Interviewer: One helix of the target, a thioredoxin from Cytophagia, carries a phenylalanine that a binder can reach. Here are the sequences.
Target: MTPINTTPSTVLILFYQTVGIEQCAVFEQLKAQFSNQAKFIMVEVGHNPEVANSFEINTATLPTIVEINNGKETWRHMGAFETNDMIQHLAGFHGQDMMYA
Starting nanobody: EVQLVESGGGLVQPGGSLRLSCTTSTSISDLFIMGWYRQAPGKQRELVASIFYFGFTIYADSMKGRFTISRDNARNTVFLEMNNLTTEDTAVYYCNAYEEVGGYIVESYWGQGTQVTVSS

Computed backbone of the complex, before any changes:
Amino acid sequence: MTPINTTPSTVLILFYQTVGIEQCAVFEQLKAQFSNQAKFIMVEVGHNPEVANSFEINTATLPTIVEINNGKETWRHMGAFETNDMIQHLAGFHGQDMMYA
Amino acid sequence: EVQLVESGGGLVQPGGSLRLSCTTSTSISDLFIMGWYRQAPGKQRELVASIFYFGFTIYADSMKGRFTISRDNARNTVFLEMNNLTTEDTAVYYCNAYEEVGGYIVESYWGQGTQVTVSS
Repeated sequence: MTPINTTPSTVLILFYQTVGIEQCAVFEQLKAQFSNQAKFIMVEVGHNPEVANSFEINTATLPTIVEINNGKETWRHMGAFETNDMIQHLAGFHGQDMMYA
Repeated sequence: EVQLVESGGGLVQPGGSLRLSCTTSTSISDLFIMGWYRQAPGKQRELVASIFYFGFTIYADSMKGRFTISRDNARNTVFLEMNNLTTEDTAVYYCNAYEEVGGYIVESYWGQGTQVTVSS
């Protein structure tokens, strides 16, 4: 029986500019750690202005992360982000050692 | 390369309804975002509605409650149901799509547009 692939109920979308892409590397690290729990999408706003506009992304607040759970936007972060804060957010901060094993 | 073909436009009286269709040459499950934009003469192209492959939808504020976007993956088709149309809805409606690979938006596609005319 072929397994049916399902998209995780959580989607994280990073809106960024090509200049200053260091935050993309942080997002890729989170993707590597949490890909079984969320889908990670990266949108460069200069090449995708319509997508950015549909989320009302302000270029002055980039990078911006938008979180969608079960088809609804549930959280948004504007500006630079810290790896550990994002790990805590994604893991639902209940235990420290399980996240890094 | 993905081709998008719109259909369902035409002439309708104020208060009427239309259903637009956008059929793709590839599975729409491979298209991260699909949507509808419109452009009236002398105006900028504006978002009408977008739908993500996981069901998330976005509507421009002026379309809320009157327009519904939906998708049929088996038919590779996205629909826009437009109700309570007014002359202000007269425009060319364009379907678009964004392809994603490995977490990155790699390409966007636009249809040729379909004319909607609301006139008594």
What surrounds that ring?

Designer: It is target Phe55, with Val51 and Ser54 beside it in the helix and Val11, Ile13, Ile41, Met42 and Val43 in nearby strands. The site is largely greasy, but Glu28, Glu50 and Lys39 add charge. The starting nanobody meets Phe55 with Phe52, Phe56 and Ile58, all in CDR2. Numbers run straight along each chain, not by an antibody scheme. Every structure and binding effect here comes from computation; none is measured in a laboratory.

Interviewer: The first mutant has phenylalanine in place of Tyr53 and asparagine in place of Ile58, both in CDR2, and lysine in place of Tyr98 in CDR3. Is binding preserved, improved or reduced?

Designer: Improved, by prediction, so this mutant becomes the parent sequence. Phe53 keeps Tyr53's contact with target Lys39 and adds Val11. Asn58 gives up Phe55 but hydrogen-bonds to Ser54. Lys98 trades Tyr98's hydrogen bond to Glu50 for a salt bridge, and also bonds to Asn48. Lysine's positive charge probably suits Glu50, though the gain belongs to the set. Elsewhere, the binder's Arg45 loses its own salt bridge with Glu50.

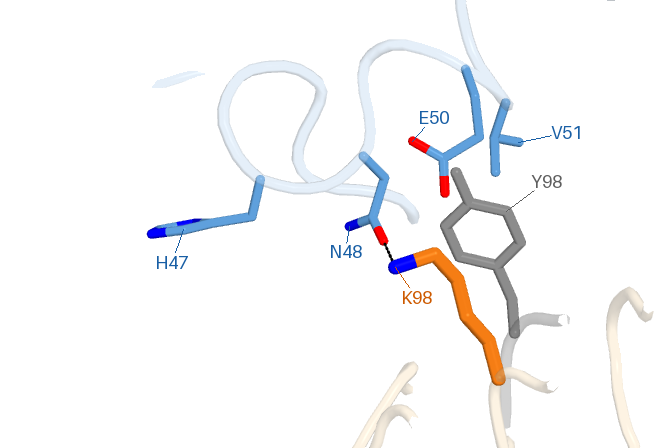
Lysine in place of Tyr98 (old side chain gray, new one orange), near target His47, Asn48, Glu50 and Val51 (blue). Throughout, dashed lines are the polar contacts of just the one model drawn; a bond that most other predictions lack is treated as absent in the text.

Interviewer: Next, glycine in place of Ile105 and glutamate in place of Ser108, both in CDR3. What is the net effect on binding?

Designer: A large net loss in predicted binding, so the parent sequence stands. Ile105 rests against target Val43, whereas Gly105 holds nothing steadily. Position 108 has no lasting contact before or after. CDR3 also loses Glu100's salt bridge with Lys39 and the backbone bonds from Gly102 to Lys31 and Gly103 to Met42. Glycine probably leaves too little side chain to cover Val43.

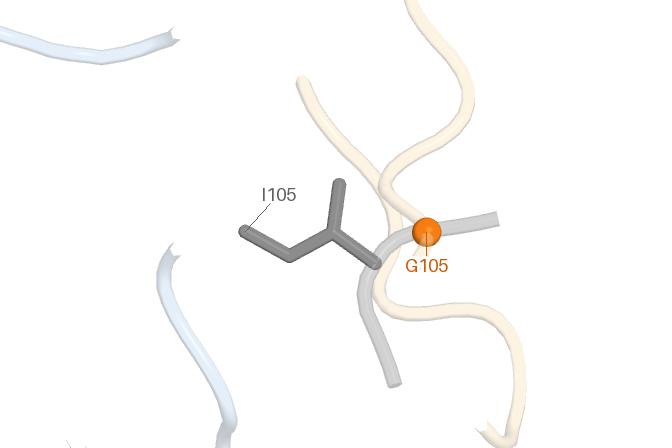
Glycine in place of Ile105, with the old binder laid onto the new pose and no target residue close enough to be drawn.

Interviewer: Take glutamate in place of Phe54 in CDR2, with isoleucine in place of Val106 in CDR3. Does this damage binding?

Designer: It does; modelled binding suffers badly, and neither replacement is kept. Phe54 touches target Val11, Ile13, Phe55 and Ile68, but Glu54 keeps only Val11. Position 106 makes no steady contact either way. A charged side chain is likely a poor match for such a greasy surface.

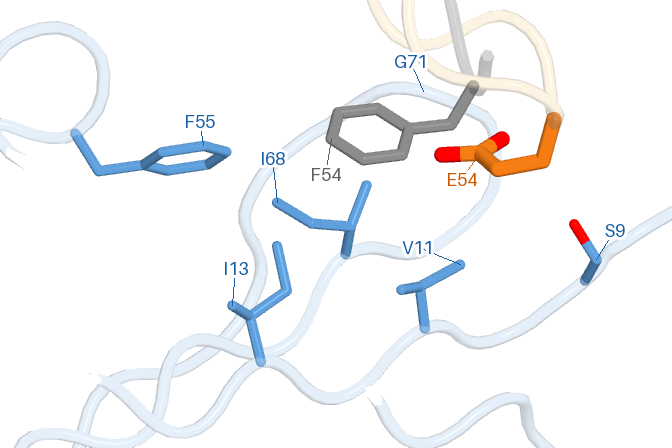
Glutamate in place of Phe54, near target Ser9, Val11, Ile13, Phe55, Ile68 and Gly71.

Interviewer: Now two CDR3 replacements, leucine in place of Glu100 and tyrosine in place of Ile105. Are they tolerated without loss of affinity?

Designer: No, affinity is expected to fall, plainly though not drastically, and the parent sequence is unchanged. Glu100 pairs with target Lys39 and touches Ile41; Leu100 has only marginal contacts, among them Ile41 and Met42. Tyr105 leaves Val43 for His47, and the whole binder shifts. Leucine has no charge to offer Lys39, which may be part of the cost.

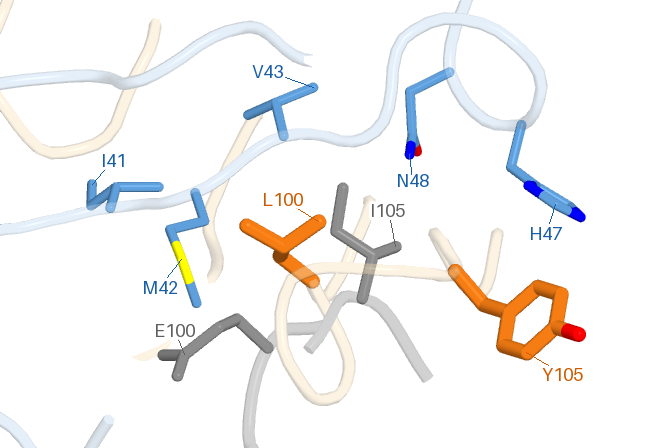
Leucine in place of Glu100 and tyrosine in place of Ile105, with the old binder laid onto the new pose, near target Ile41, Met42, Val43, His47 and Asn48.

Interviewer: Would leucine in place of Phe56 in CDR2, along with lysine in place of Glu99 in CDR3, help or hurt the interaction?

Designer: Help, according to the predictions, and both replacements enter the parent sequence. Phe56 touches target Ser54 and Phe55; Leu56 keeps only Phe55. Position 99 has no steady contact in either form. The contacts don't explain the gain.

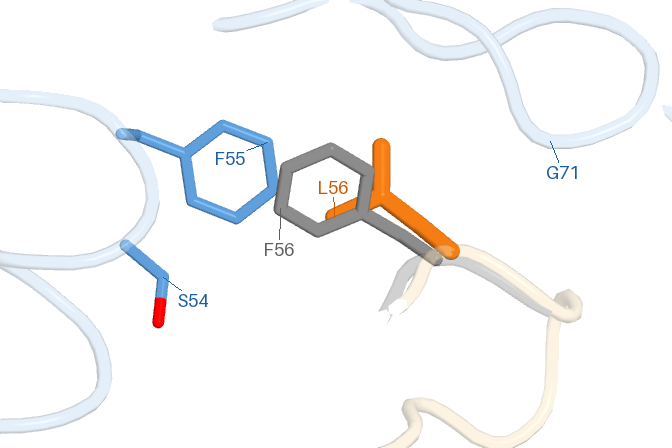
Leucine in place of Phe56, near target Ser54, Phe55 and Gly71.

Interviewer: This mutant has valine in place of Phe54 in CDR2, plus tyrosine in place of Gly103 and valine in place of Tyr104 in CDR3. Is binding preserved, improved or reduced?

Designer: Reduced, and by a wide margin in the model, so the parent sequence remains. Val54 keeps target Gly71 but loses Val11, Ile13, Phe55 and Ile68. Tyr103 picks up a hydrogen bond to Glu28 and keeps its backbone bond with Met42. Val104, however, loses Tyr104's own bond to Glu28 and only grazes Met42. Valine is probably too small to fill Phe54's place, but the three changes can't be separated.

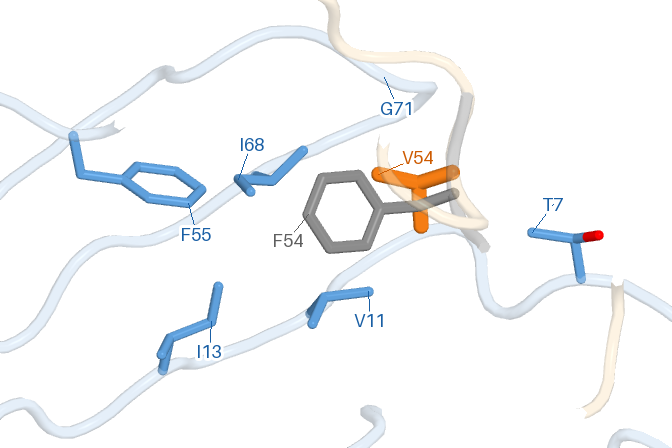
Valine in place of Phe54, near target Thr7, Val11, Ile13, Phe55, Ile68 and Gly71.

Interviewer: What is the net effect of tyrosine in place of Phe54 in CDR2 and aspartate in place of Lys98 in CDR3?

Designer: A heavy net loss in predicted binding; neither replacement is carried forward. Tyr54 holds on to target Val11 alone. Lys98 bonds to Asn48 and pairs with Glu50, while Asp98 touches only Val51. Aspartate puts a negative charge where the lysine answers Glu50, so repulsion may contribute. Phe53 also loses Val11 and Lys39.

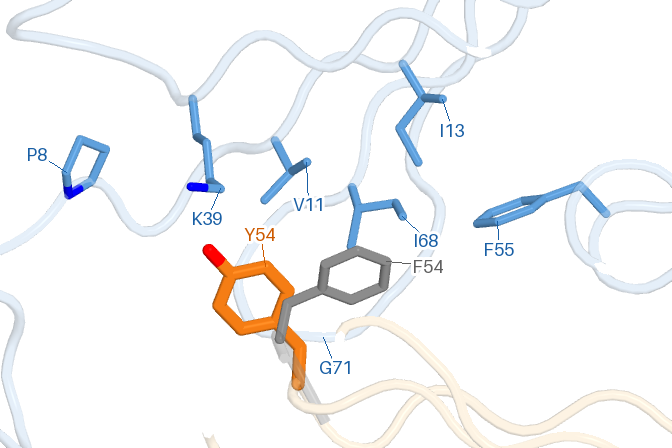
Tyrosine in place of Phe54, near target Pro8, Val11, Ile13, Lys39, Phe55, Ile68 and Gly71.

Interviewer: Two CDR2 positions now return to their starting residues, with phenylalanine in place of Leu56 and isoleucine in place of Asn58. Does that damage binding?

Designer: It does; computed binding drops sharply, and the parent sequence keeps Leu56 and Asn58. Phe56 holds target Phe55 and adds Gly71. Ile58 also reaches Phe55, but loses Asn58's hydrogen bond to Ser54, which an isoleucine side chain cannot make. That may matter, though Phe32 also lets go of Ile13 and Val51.

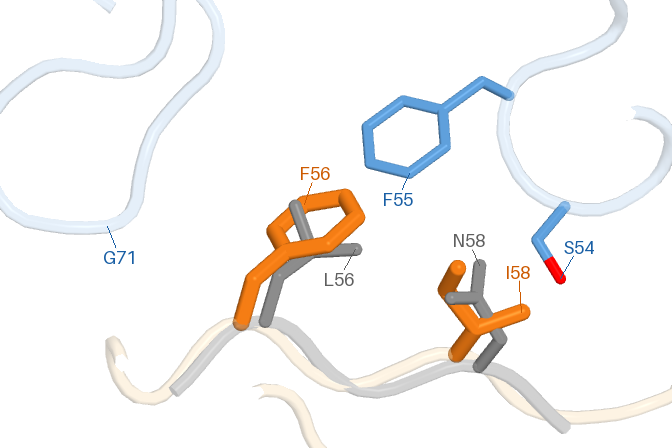
Phenylalanine in place of Leu56 and isoleucine in place of Asn58, near target Ser54, Phe55 and Gly71.

Interviewer: Consider glutamate in place of Ile33 in CDR1, leucine in place of Phe54 in CDR2 and histidine in place of Tyr104 in CDR3. Is the combination tolerated?

Designer: No, a large loss of affinity is predicted, and the parent sequence holds. In the parent, Ile33 touches target Val51, Phe54 spans Val11 to Gly71, and Tyr104 bonds to Glu28. The model finds no reliable placement for this mutant, so there are no new contacts to interpret. Glutamate's charge beside Val51 is one plausible problem among the three changes.

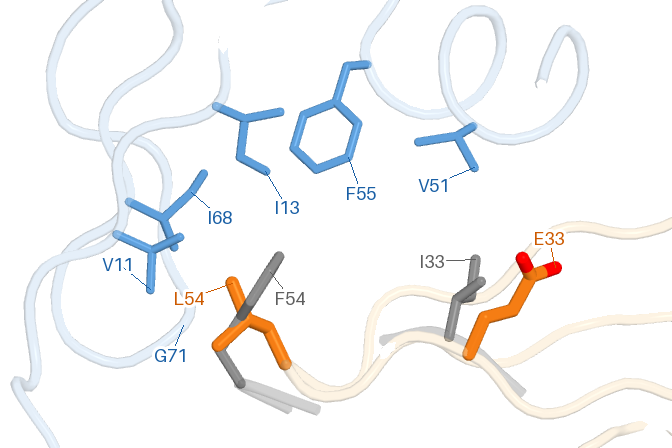
Glutamate in place of Ile33 and leucine in place of Phe54, near target Val11, Ile13, Val51, Phe55, Ile68 and Gly71.

Interviewer: Would valine in place of both Ile33 in CDR1 and Ile105 in CDR3 help or hurt?

Designer: Help, by prediction, and this mutant is the new parent sequence. Val33 has only a slight contact with target Val51. Val105 still covers Val43, but its backbone now bonds with Met42 and Asn48. Valine may be slim enough to allow those bonds and still shield Val43. Tyr104 also gains a contact with Tyr16. The two replacements aren't tested apart.

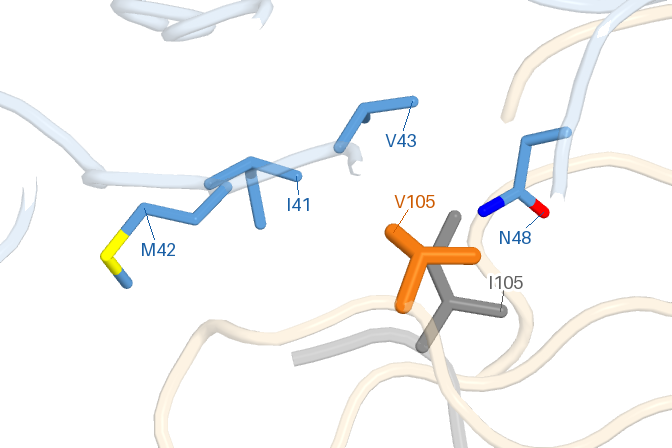
Valine in place of Ile105, near target Ile41, Met42, Val43 and Asn48.

Interviewer: Next come valine in place of Met34 in CDR1, arginine in place of Leu56 in CDR2 and threonine in place of Val106 in CDR3. Is binding preserved, improved or reduced?

Designer: Preserved, as far as the model can tell, and the parent sequence is kept. Arg56 stays on target Phe55, bonds to the backbone of Ser54 and forms a salt bridge with Glu73. Meanwhile Asn58 loses its bond to Ser54, and Glu100 loses Ile41. Those gains and losses may cancel. Positions 34 and 106 have no steady contact before or after.

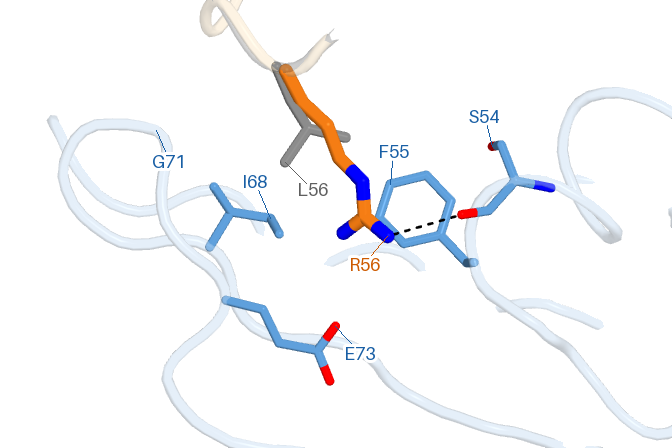
Arginine in place of Leu56, near target Ser54, Phe55, Ile68, Gly71 and Glu73.

Interviewer: What is the net effect of tyrosine in place of Phe32 in CDR1 with methionine in place of Phe52 in CDR2?

Designer: A severe net loss in predicted binding, so both phenylalanines stay. Tyr32 keeps target Ile41, Val43 and Val51 but loses Ile13. Met52 keeps Val51 and Phe55 but loses Ser54. Methionine has no aromatic ring to set against Phe55, which may be part of the trouble.

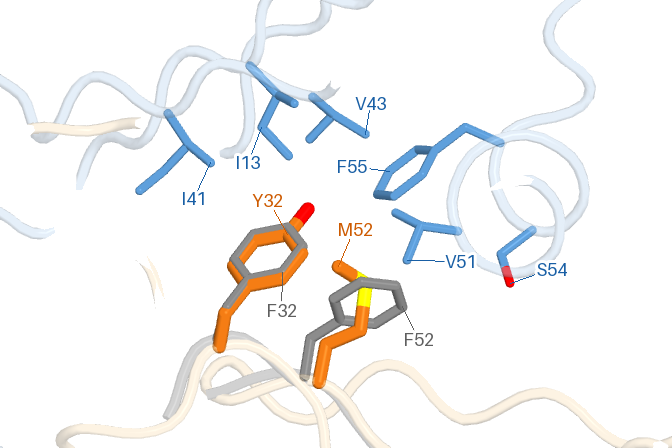
Tyrosine in place of Phe32 and methionine in place of Phe52, near target Ile13, Ile41, Val43, Val51, Ser54 and Phe55.

Interviewer: Does tyrosine in place of Phe52 in CDR2, together with serine in place of Gly102 in CDR3, damage binding?

Designer: It doesn't; predicted binding is stable, and with no gain the parent sequence stays. Tyr52 keeps target Val51, Ser54 and Phe55 and adds a hydrogen bond to Ser54. Ser102 retains the backbone bond to Lys31. Tyrosine probably passes here because it keeps the ring and its hydroxyl finds a polar partner.

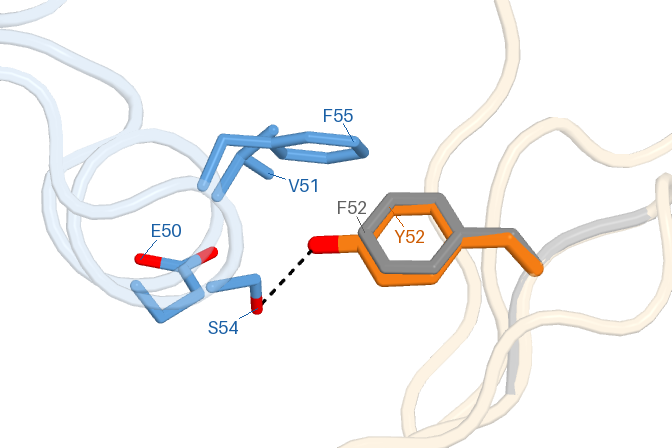
Tyrosine in place of Phe52, near target Glu50, Val51, Ser54 and Phe55.

Interviewer: Is leucine in place of Phe32 in CDR1, with valine in place of Phe54 in CDR2, tolerated without loss of affinity?

Designer: No, the model expects a large loss, and the parent sequence is untouched. Phe32 normally covers target Ile13, Ile41, Val43 and Val51, while Phe54 covers Val11, Ile13, Phe55, Ile68 and Gly71. No trustworthy pose emerges for the mutant. Both new side chains are smaller and lack a ring, so poorer coverage is a reasonable guess.

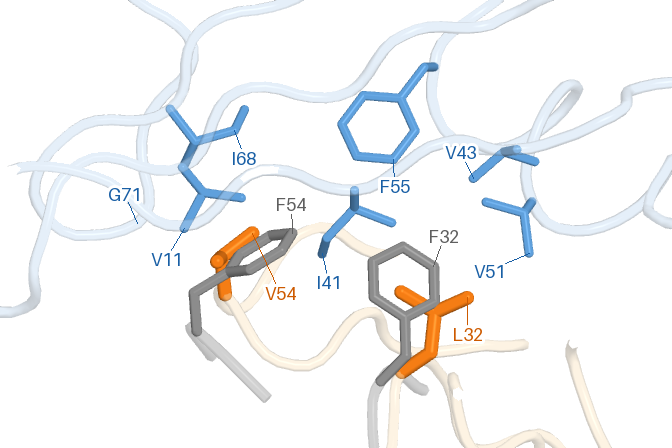
Leucine in place of Phe32 and valine in place of Phe54, near target Val11, Ile41, Val43, Val51, Phe55, Ile68 and Gly71.

Interviewer: Would glutamine in place of Asn58 in CDR2 and phenylalanine in place of Lys98 in CDR3 help or hurt?

Designer: Hurt, and badly, in the predictions; Asn58 and Lys98 remain. Gln58 still bonds to target Ser54, including its backbone. Phe98 touches Glu50 and Val51 but loses the bond to Asn48. Phenylalanine can't supply a polar partner there, a likely cost. Phe52 also loses Val51, and Phe32 loses Val43.

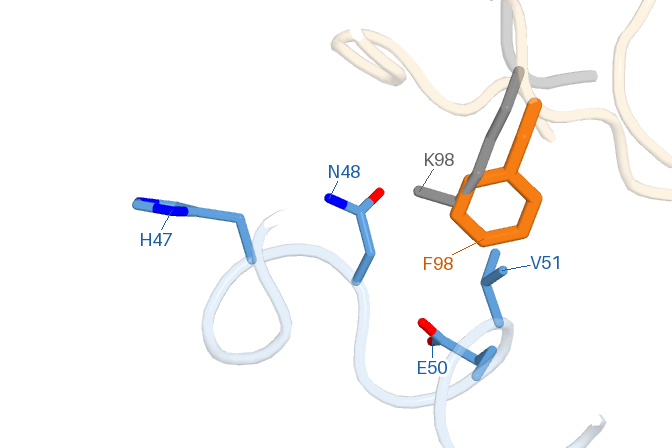
Phenylalanine in place of Lys98, near target His47, Asn48, Glu50 and Val51.

Interviewer: With glutamate in place of Phe52 in CDR2 and glutamine in place of Glu100 in CDR3, is binding preserved, improved or reduced?

Designer: Reduced, with a large predicted drop, and the parent sequence stands. Glu52 only brushes target Phe55 and loses Val51 and Ser54. Gln100 gives up the salt bridge with Lys39, keeping faint contact there and at Ile41. The charge is probably in the wrong place at both positions: added beside Phe55, removed opposite Lys39.

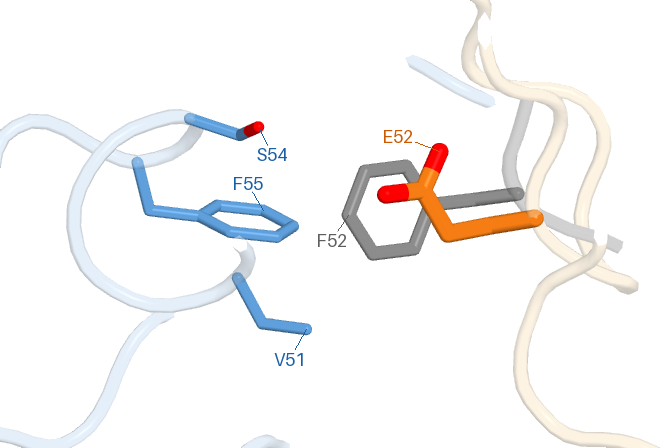
Glutamate in place of Phe52, near target Val51, Ser54 and Phe55.

Interviewer: What is the net effect of glutamate in place of Phe52 again, now with isoleucine in place of Tyr104 in CDR3?

Designer: Another large net loss in modelled binding, so nothing is carried forward. Glu52 keeps only target Phe55. Tyr104 touches Tyr16, Cys24, Glu28 and Met42 and hydrogen-bonds to Glu28; Ile104 retains Met42 alone. Isoleucine's side chain cannot make that hydrogen bond, which may add to the damage from Glu52.

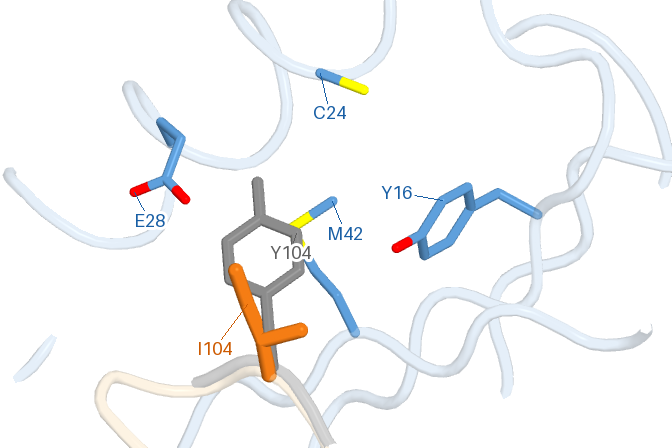
Isoleucine in place of Tyr104, near target Tyr16, Cys24, Glu28 and Met42.

Interviewer: Does glutamate in place of Tyr104, beside proline in place of Val105, both in CDR3, damage binding?

Designer: It does; a steep fall in binding is predicted, and the parent sequence survives. Glu104 bonds to target Tyr16 and touches Met42, but loses Cys24 and Glu28. Pro105 still rests on Val43 without the backbone bonds to Met42 and Asn48. Proline's backbone lacks the hydrogen other residues carry, which probably contributes.

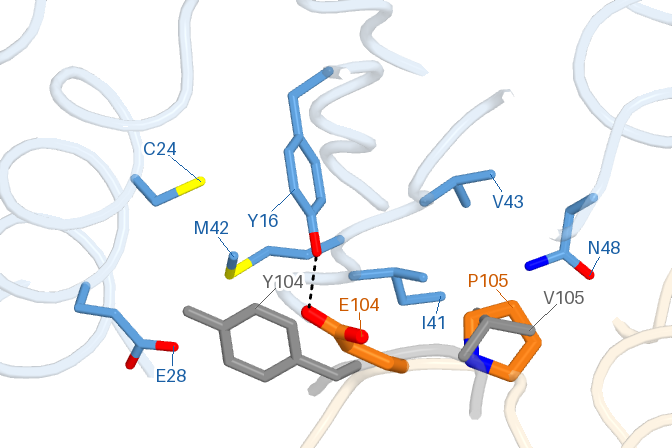
Glutamate in place of Tyr104 and proline in place of Val105, near target Tyr16, Cys24, Glu28, Ile41, Met42, Val43 and Asn48.

Interviewer: And tyrosine in place of both Phe32 in CDR1 and Phe53 in CDR2: is it tolerated?

Designer: No, much affinity is lost in the prediction, and the parent sequence keeps both phenylalanines. Tyr32 loses target Ile13 and Val43, while Tyr53 loses Val11 and keeps Lys39. The added hydroxyls probably sit poorly against those greasy residues.

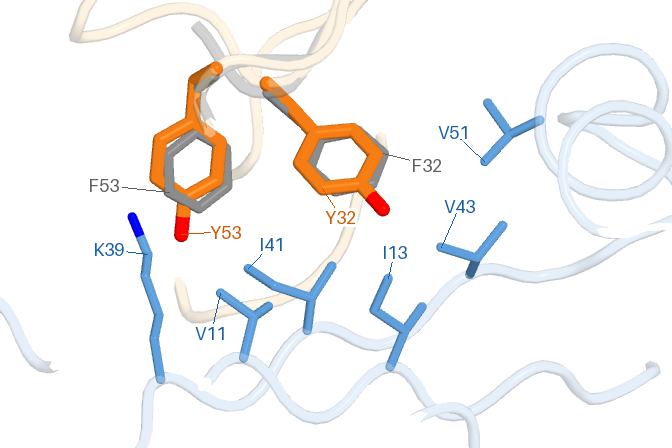
Tyrosine in place of Phe32 and Phe53, near target Val11, Ile13, Lys39, Ile41, Val43 and Val51.

Interviewer: Which sequence is the best overall?

Designer: The mutant that brings in Val33 and Val105, which also carries Phe53, Leu56, Asn58, Lys98 and Lys99. It is predicted to bind far better than the starting nanobody, with a confidently modelled interface.
Final nanobody: EVQLVESGGGLVQPGGSLRLSCTTSTSISDLFVMGWYRQAPGKQRELVASIFFFGLTNYADSMKGRFTISRDNARNTVFLEMNNLTTEDTAVYYCNAKKEVGGYVVESYWGQGTQVTVSS

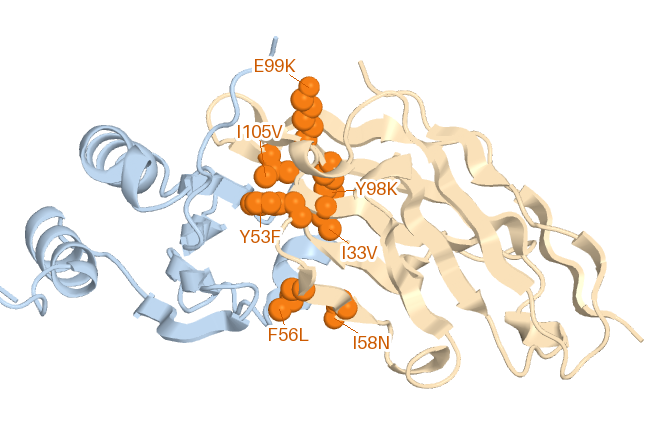
The whole final complex, target pale blue and binder pale orange, with side chains that differ from the start as orange spheres.

Interviewer: So what does this target want from a binder?

Designer: The predictions favor aromatic, greasy side chains over the patch around target Phe55. Phe54 looks most demanding: glutamate, valine, tyrosine and leucine all coincide with large losses, though always alongside other changes. Phe32 resembles it, with tyrosine and leucine both failing in company. Position 52 seems to want a ring, since tyrosine is tolerated there while methionine and glutamate appear only in losing mutants. Position 53 leans toward phenylalanine, and position 56 accepts leucine or arginine.

Polar groups belong at particular spots. Asn58 suits Ser54, Lys98 suits the neighborhood of Asn48 and Glu50, Glu100 pairs with Lys39, and Tyr104 bonds to Glu28. In CDR3, the backbone at Gly102, Gly103 and Val105 helps hold Lys31, Met42 and Asn48. Position 102 tolerates serine, and position 105 favors valine over the glycine, tyrosine and proline tried.

What to avoid is acid against the greasy patch, loss of the charge facing Lys39, and proline at position 105. Since replacements always come in groups, each lesson is a lean in the predictions, not a proven rule.